The starting design is an 80-residue helical minibinder, modelled with its second and third helices against UPF0145 protein BWY99_00500 from Synergistota. Helix 2 lies mainly along helices of the target, while helix 3 reaches both those helices and the neighbouring strands.

Target sequence: MSNRKIPVLTVDVVPGRKCEYLGCVTASCCLSKSLVQDVASNVRNWTVGGELTRYTDMIDEAVALAAERLGEQARKKGANAVIGFRLSTTSISTGAAEIIAYGTAVRFPELEGK

Starting binder sequence: SASEALDALFEELSEEFEEKMSPEEAKASAGFLKGFVEELKEQAKEEGEVSEEEIERKLLEIQAAYQLLLLIYRQRQANQ

Here is the predicted structure of the unmutated complex.
Amino acid sequence: MSNRKIPVLTVDVVPGRKCEYLGCVTASCCLSKSLVQDVASNVRNWTVGGELTRYTDMIDEAVALAAERLGEQARKKGANAVIGFRLSTTSISTGAAEIIAYGTAVRFPELEGK
Amino acid sequence: SASEALDALFEELSEEFEEKMSPEEAKASAGFLKGFVEELKEQAKEEGEVSEEEIERKLLEIQAAYQLLLLIYRQRQANQ
């Protein structure tokens, strides 16, 4: 178990807590062209309540990997947390897509060693 | 609750589809996203105890799916 995994949070500020701002961090995970095309082919055929377990699993894995990589980048800057965690999805030239994670690397003194 | 948070985001994003797409494509995309959200709600129910971090992760997954659907729509418009 990695004791160096740090929290990656969507909040922009933690009220009442001081932190050092260490800069922007980014990370990504690619969604294949075949996945993008598969979703595109199925969007018109789905109705409310269709089972999408395959797609939720694949997106969950990609988001989890992107968040983990984001935390690793932040830790390299001396951070013990990431705030303002956001995602963006963009296309690349081959028709694949990329989930881009980004946020602000910060250090809270109360989280020493994280 | 997890279900309430996921539904609230879905409603917000469904409105955004209507602003960004033709009515026909917005309906199809919202239908797909609704199914995605219902699957995540079912996963949360099966897990029993869902931490705040887990809820936030599922919200990010919904955002990722939403952006993927927008990307697909835009690619179709560019290819026509």
């Amino acid at each position: 178990m990695s004791n160096r995994k740090i929290p990656v949070l969507t909040v922009d500020v933690v009220p009442g807590r001081k932190c050092e701002y260490l800069g922007c961090v980014t990370a990504s995970c690619c969604l294949s062209k075949s996945l993008v095309q598969d979703v595109a082919s199925n969007v018109r055929n789905w109705t409310v309540g269709g089972e999408l377990t395959r797609y939720t699993d694949m997106i969950d894995e990609a988001v989890a990997l992107a968040a983990e990589r984001l935390g690793e980048q932040a830790r390299k800057k001396g951070a013990n947390a990431v705030i303002g965690f956001r995602l963006s999805t963009t296309s690349i030239s081959t028709g694949a897509a990329e989930i881009i994670a980004y946020g602000t690397a910060v250090r809270f003194p109360e989280l020493e060693g994280k | 609750s997890a279900s309430e948070a996921l539904d609230a985001l879905f409603e917000e994003l469904s409105e955004e589809f209507e602003e960004k797409m033709s009515p026909e494509e917005a309906k199809a995309s919202a239908g797909f996203l609704k199914g995605f959200v219902e699957e995540l709600k079912e996963q949360a129910k099966e897990e029993g105890e869902v931490s705040e971090e887990e809820i936030e992760r599922k919200l990010l997954e919904i955002q990722a799916a939403y952006q993927l659907l927008l990307l697909i729509y835009r690619q179709r418009q560019a290819n026509q």

On binder helix 2, F32 and F36 rest against a largely hydrophobic surface that includes target V39, V43, W46, Y55 and I59. From helix 3, binder L68 and I72 cover target V36, V39 and A40, while binder L60, Q67 and L71 follow the target from F85 to S91. Binder E25 forms a salt bridge with target R44.

All structures and binding changes here are computed predictions, not laboratory measurements. Each candidate is built on the best design so far, called the baseline, and substitutions always refer to the binder.

The binder bearing S29Y is predicted to engage the target far less tightly than the baseline does. The original serine, on helix 2, only grazes target V43. Tyrosine is much bulkier, but the candidate has no reliable pose, so the contacts cannot show whether crowding is responsible. The starting design remains the baseline.

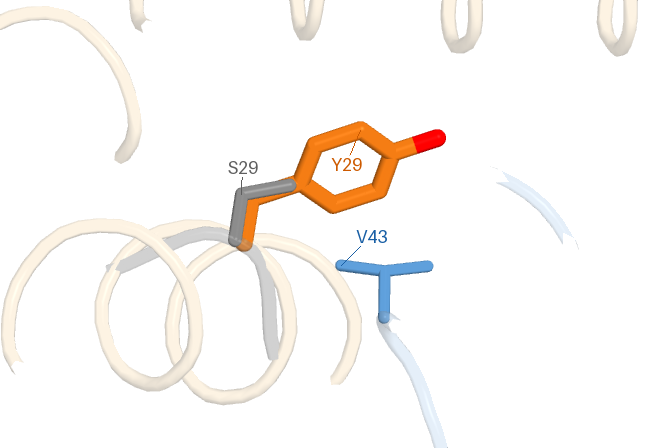
S29Y is overlaid on the baseline pose near target V43, with the old side chain in gray, the new one in orange and the target in blue. Throughout, dashed lines are the polar contacts of just the one model drawn; a bond that most other predictions lack is treated as absent in the text.

For the E56Q/E61Q/Q67L candidate, the predicted strength of binding grows. All three positions lie on helix 3. Binder Q56 gives up the glutamate's hydrogen bond to target T10, and binder Q61 stays against target D60 without placing a like charge beside it. Binder L67 trades hydrogen bonds to the target backbone for packing along target L87, S88 and T89. Less repulsion and better nonpolar coverage plausibly outweigh the lost bonds, though this candidate cannot separate the contributions. It becomes the baseline.

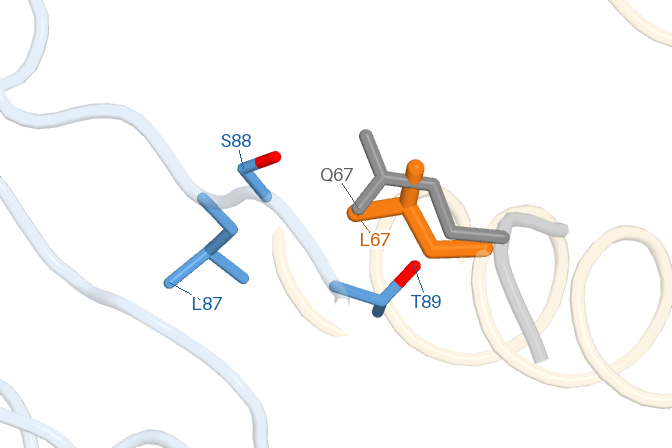
Q67L is shown with target L87, S88 and T89.

Following E39V, computed affinity increases relative to the baseline. On helix 2, the glutamate lies against target L52, T53 and T56 and hydrogen-bonds to T53. Valine loses that bond but keeps the same neighbours, and binder F32 now reaches target L52 as well. A compact nonpolar group may suit the leucine and the threonine methyl groups better than a carboxylate, which is costly to shield from water. E39V is carried forward.

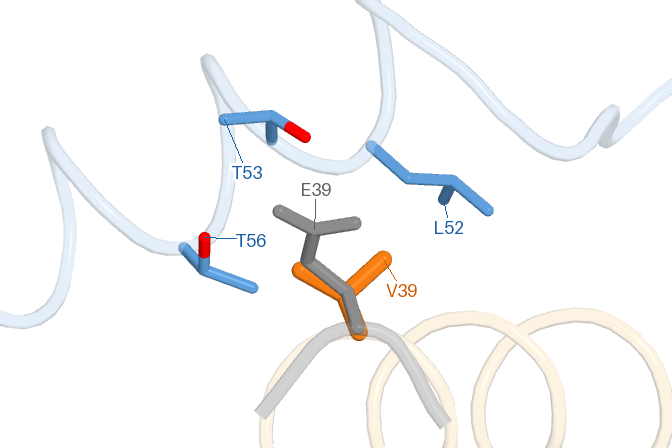
E39V is shown with target L52, T53 and T56.

The A28V/Q43L/Q61R substitutions severely compromise predicted affinity. In the baseline, binder A28 sits against target R44, binder Q43 skims target T56 and D57, and binder Q61 meets target I59 and D60. The candidate cannot be placed with confidence. Extra bulk at position 28 on helix 2 or position 61 on helix 3 could disturb the fit, but no single substitution can be blamed, and none is kept.

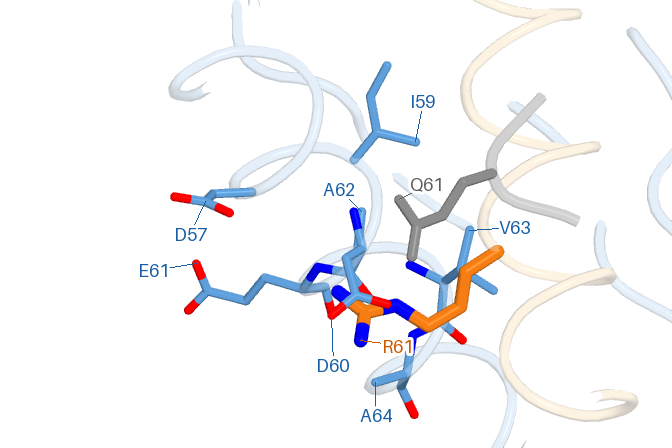
Q61R is overlaid on the baseline pose among target residues including D57, I59, D60 and E61.

It seems that K20E, placed in the baseline, is inconsequential for predicted binding. Neither lysine nor glutamate at this helix 1 position makes lasting contact with the target, which probably explains why the charge can be reversed. A new hydrogen bond from binder Q61 to the backbone of target T56 brings no evident benefit, and the baseline stands.

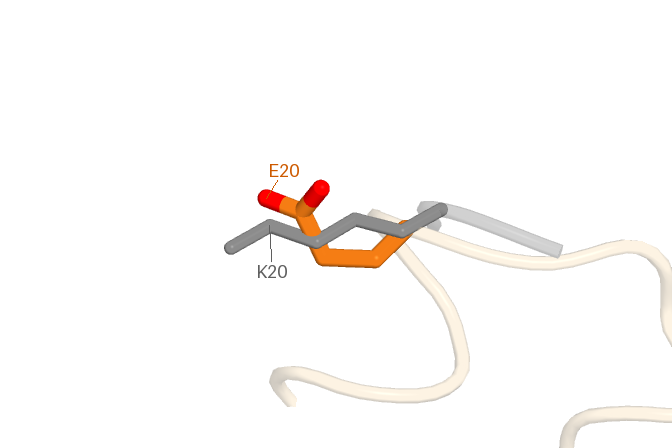
K20E is shown with no target residue close enough to draw.

For L68N/L71F, the prediction is weaker binding than the baseline. On helix 3, binder L68 nestles against target L31, V36 and V39. Asparagine keeps target L31 and hydrogen-bonds to target Y55, but leaves both valines. Binder position 71 meanwhile moves from target S91 and I92 to A96 and A97. A polar amide is probably a poor replacement for leucine in an aliphatic patch, although the phenylalanine may also contribute. The pair is dropped.

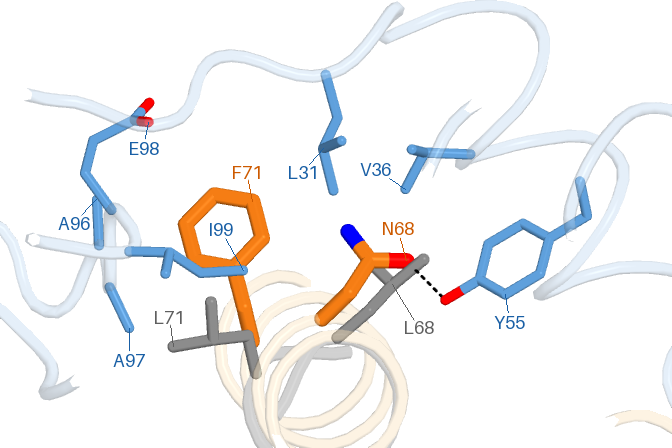
L68N/L71F is shown with target residues including L31, V36, Y55, A96 and A97.

The binder bearing S14A/A65M/Q75M is expected to engage the target about as tightly as the baseline does. Position 14, on helix 1, stays clear of the interface. On helix 3, binder M65 reaches target V39 and I59, where alanine hardly meets I59, and position 75 switches from target I92 to S91. Binder L60, L67 and L71 each lose some packing, so gains and losses may cancel. The baseline is unchanged.

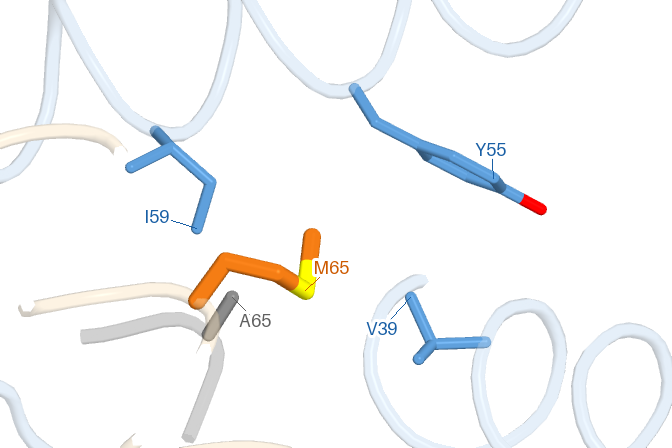
A65M is shown with target V39, Y55 and I59.

For the L67I/L68K/L69P candidate, modelled binding strength shrinks sharply. In the baseline, binder L67 lies on the target strands, L68 covers the aliphatic patch, and L69 lightly touches target V39 and V43. No dependable pose emerges for the candidate. Lysine would bring charge into a hydrophobic site and proline would tend to break helix 3, so either could account for the loss, while the isoleucine's effect is unknown. All three leucines stay.

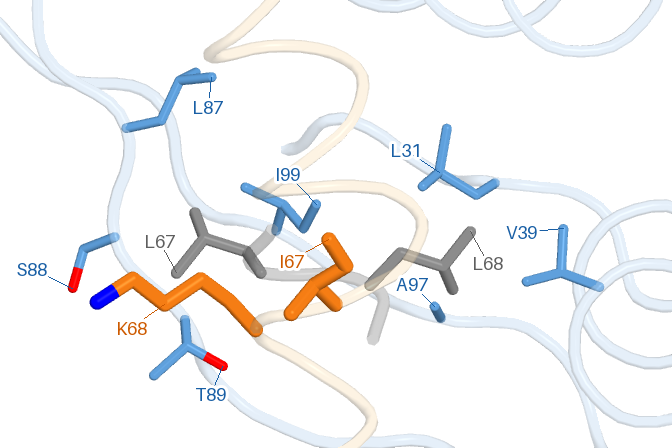
L67I/L68K is overlaid on the baseline pose near target residues including L31, V39, L87, T89 and I99.

Following E24F/G35L/L68G, predicted affinity falls far below that of the baseline. On helix 2, binder E24 has no stable target partner, and binder G35 just brushes target W46 and L52. The candidate's placement is too uncertain to assign new contacts. Leucine may not fit at position 35, while glycine at 68 removes a hydrophobic side chain and tends to loosen a helix. The candidate is set aside.

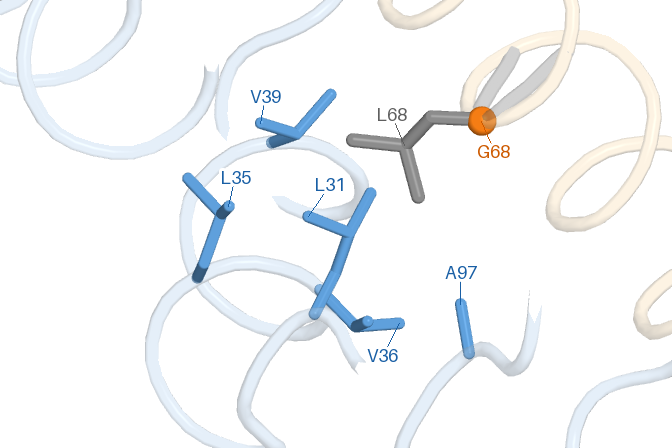
L68G is overlaid on the baseline pose near target L31, L35, V36, V39 and A97.

The A64Q substitution greatly compromises computed affinity. The alanine, on helix 3, lies just within reach of target I59, V63, L87 and I99. Glutamine presses against target T56, I59 and V63 and hydrogen-bonds to target D60 and the T56 backbone. However, the binder shifts, and its F32 loses target V39, V43 and Y55. The longer polar side chain apparently gains local contacts at the expense of the overall fit, so alanine is retained.

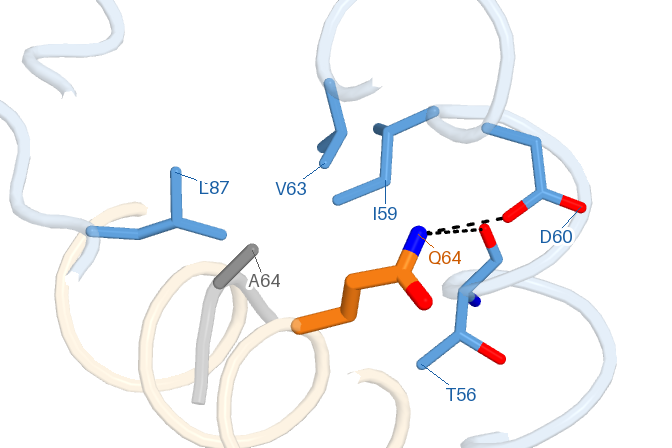
A64Q is shown with target T56, I59, D60, V63 and L87.

Placed in the baseline, L60N/Q75E appears favorable to predicted binding. Both positions are on helix 3. Binder L60 contacts target T10, V63, F85 and L87, whereas asparagine only skirts the last three. At position 75, contact with target I92 gives way to a hydrogen bond with target S91. Binder L69 also gains target V43, and binder L71 gains target T90, although some other strand contacts disappear. The helix may seat better overall, but neither substitution is tested alone. The pair enters the baseline.

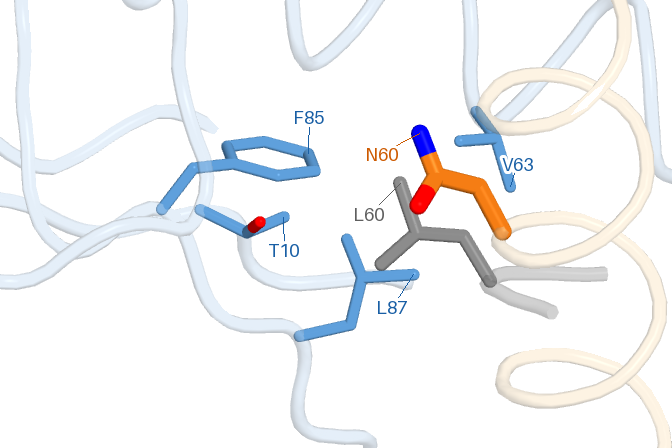
L60N is shown with target T10, V63, F85 and L87.

For A65M alone, the prediction is essentially unchanged binding. Methionine again extends from helix 3 to target V39 and I59, while the backbone hydrogen bond from binder G31 to target W46 is lost. Position 65 seems to have room for a longer nonpolar side chain without rewarding it. The substitution is not adopted.

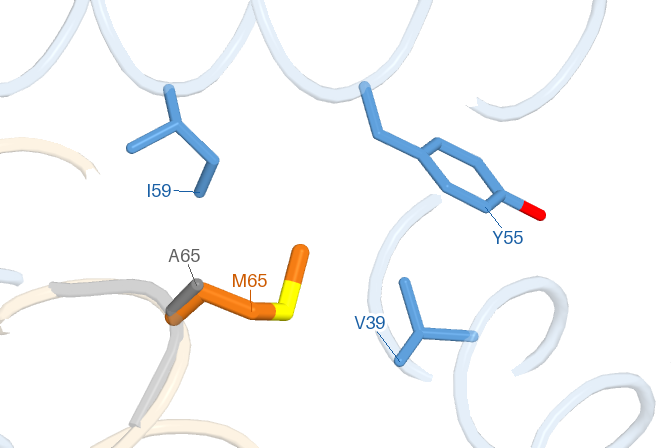
A65M is shown beside target V39, Y55 and I59.

The binder bearing E49N/E54S is modelled to hold the target about as tightly as the baseline does. Binder position 49 is in a loop and position 54 is on helix 3, and neither has a persistent target contact before or after. These negative charges therefore seem dispensable for the interface. The baseline stays as it is.

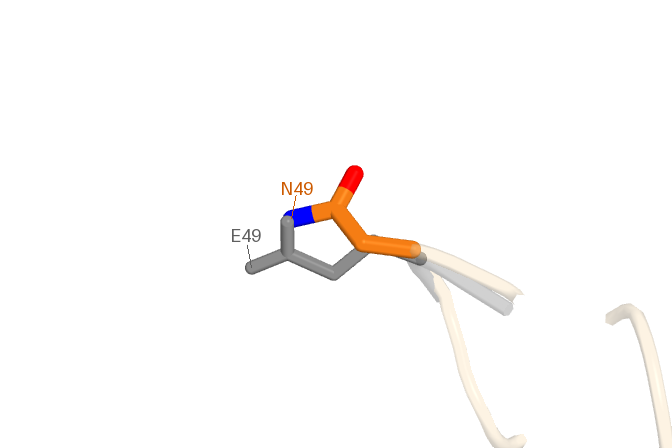
E49N is shown with no target residue within drawing range.

For the S29Y/E54S candidate, predicted binding strength persists. The helix 2 tyrosine settles on target V43, which serine only grazes, while binder L69 loses its contact with that valine. Position 54 remains away from the target. The large loss with S29Y in the starting design thus appears to depend on the surrounding sequence, for reasons the contacts do not reveal. Neither substitution is carried forward.

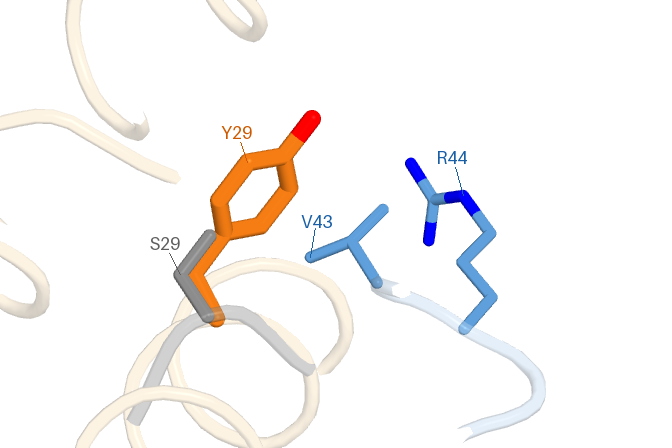
S29Y is shown with target V43 and R44.

Following Q43E/L67Q, expected affinity decreases from the baseline. Binder E43, on helix 2, puts a negative charge near target D57. On helix 3, binder Q67 touches target T89 and makes a backbone hydrogen bond with it, but lacks the leucine's packing against target L87 and S88. From this candidate alone, either repulsion or lost packing could be the cause. The baseline is kept.

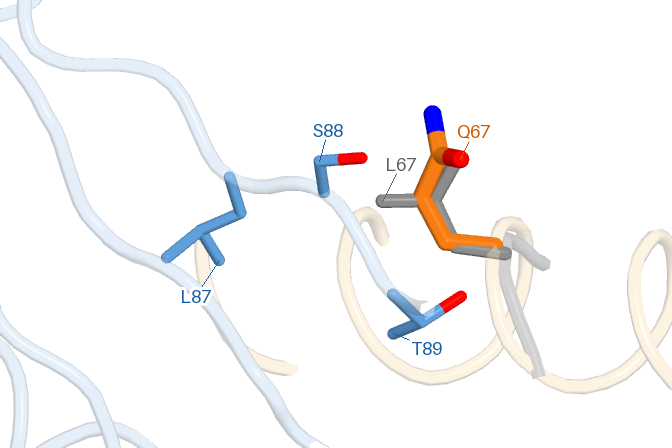
L67Q is shown with target L87, S88 and T89.

The Q43E substitution by itself spares predicted affinity. Where glutamine skims target T56 and D57, glutamate again sits close to the aspartate's like charge, at little apparent cost. This points to L67Q as the main source of the preceding loss and supports a preference for leucine against the target strand. Q43E is not adopted.

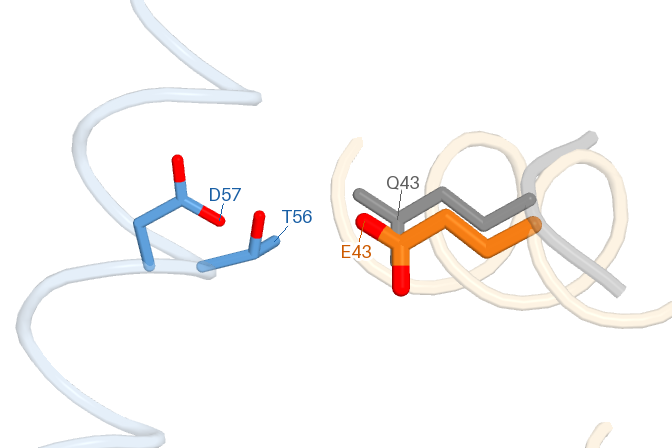
Q43E is shown with target T56 and D57.

It seems that Q56D/R74K/E75M, all on helix 3, is unfavorable to modelled binding. Binder D56 restores a hydrogen bond to target T10, and position 74 stays out of contact. Binder M75 loses the glutamate's bond to target S91, and binder L71 comes away from target T90 and S91. A looser hold on this strand may explain the decline, but M75 is tolerated in an earlier combination, where it replaces glutamine, and cannot be singled out here. The candidate is dropped.

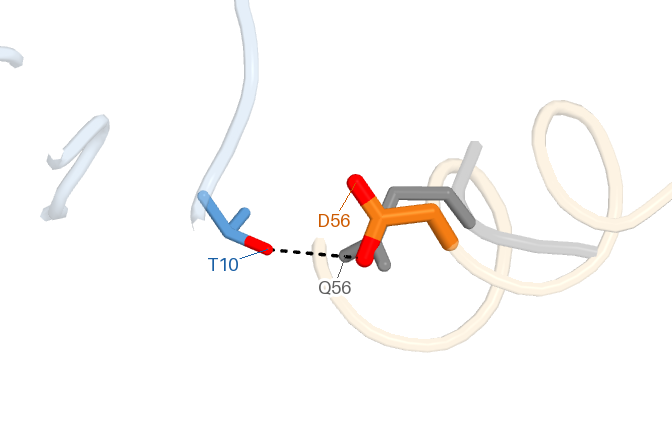
Q56D is shown with target T10.

The best design overall carries E39V/E56Q/L60N/E61Q/Q67L/Q75E. Its predicted binding is far better than that of the starting design, and its interface is modelled with confidence.

Final binder sequence: SASEALDALFEELSEEFEEKMSPEEAKASAGFLKGFVEVLKEQAKEEGEVSEEEIQRKLNQIQAAYLLLLLIYRERQANQ

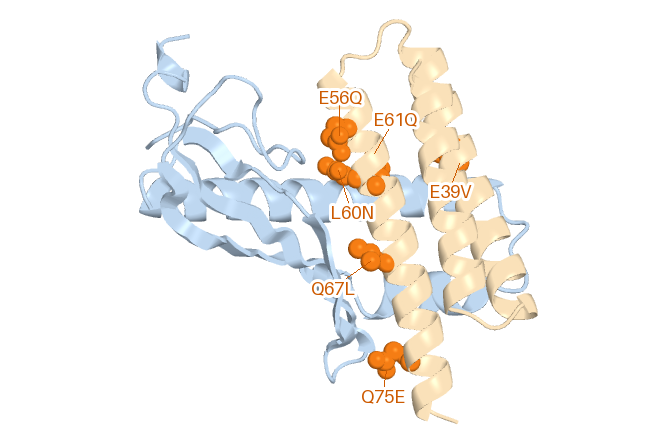
The final complex is shown with the target in pale blue, the binder in pale orange and the side chains that differ from the start as orange spheres.

Against this target, the predictions favor a broad hydrophobic face shared between two binder helices. On helix 2, aromatic F32 and F36, which are never varied, cover the surface around target V39, W46, Y55 and I59, and valine is preferred to glutamate at binder position 39. On helix 3, the favored pattern is leucine at 67 along target L87 to T89 and leucine at 68 against target L31, V36 and V39, with binder L69, L71 and I72 extending the nonpolar face.

Around that face, the predictions favor polar side chains: neutral binder Q61 beside target D60, introduced with Q56 and L67, and binder E75 bonded to target S91, introduced with N60. Binder E25 and R57 supply salt bridges to target R44 and D60, respectively. The predictions argue against glutamine at binder position 64, where small alanine preserves the pose, and at 67. From combined substitutions, they also caution against polar residues or glycine at 68 and proline at 69. Extra bulk at 65 and charge changes away from the interface offer little predicted gain.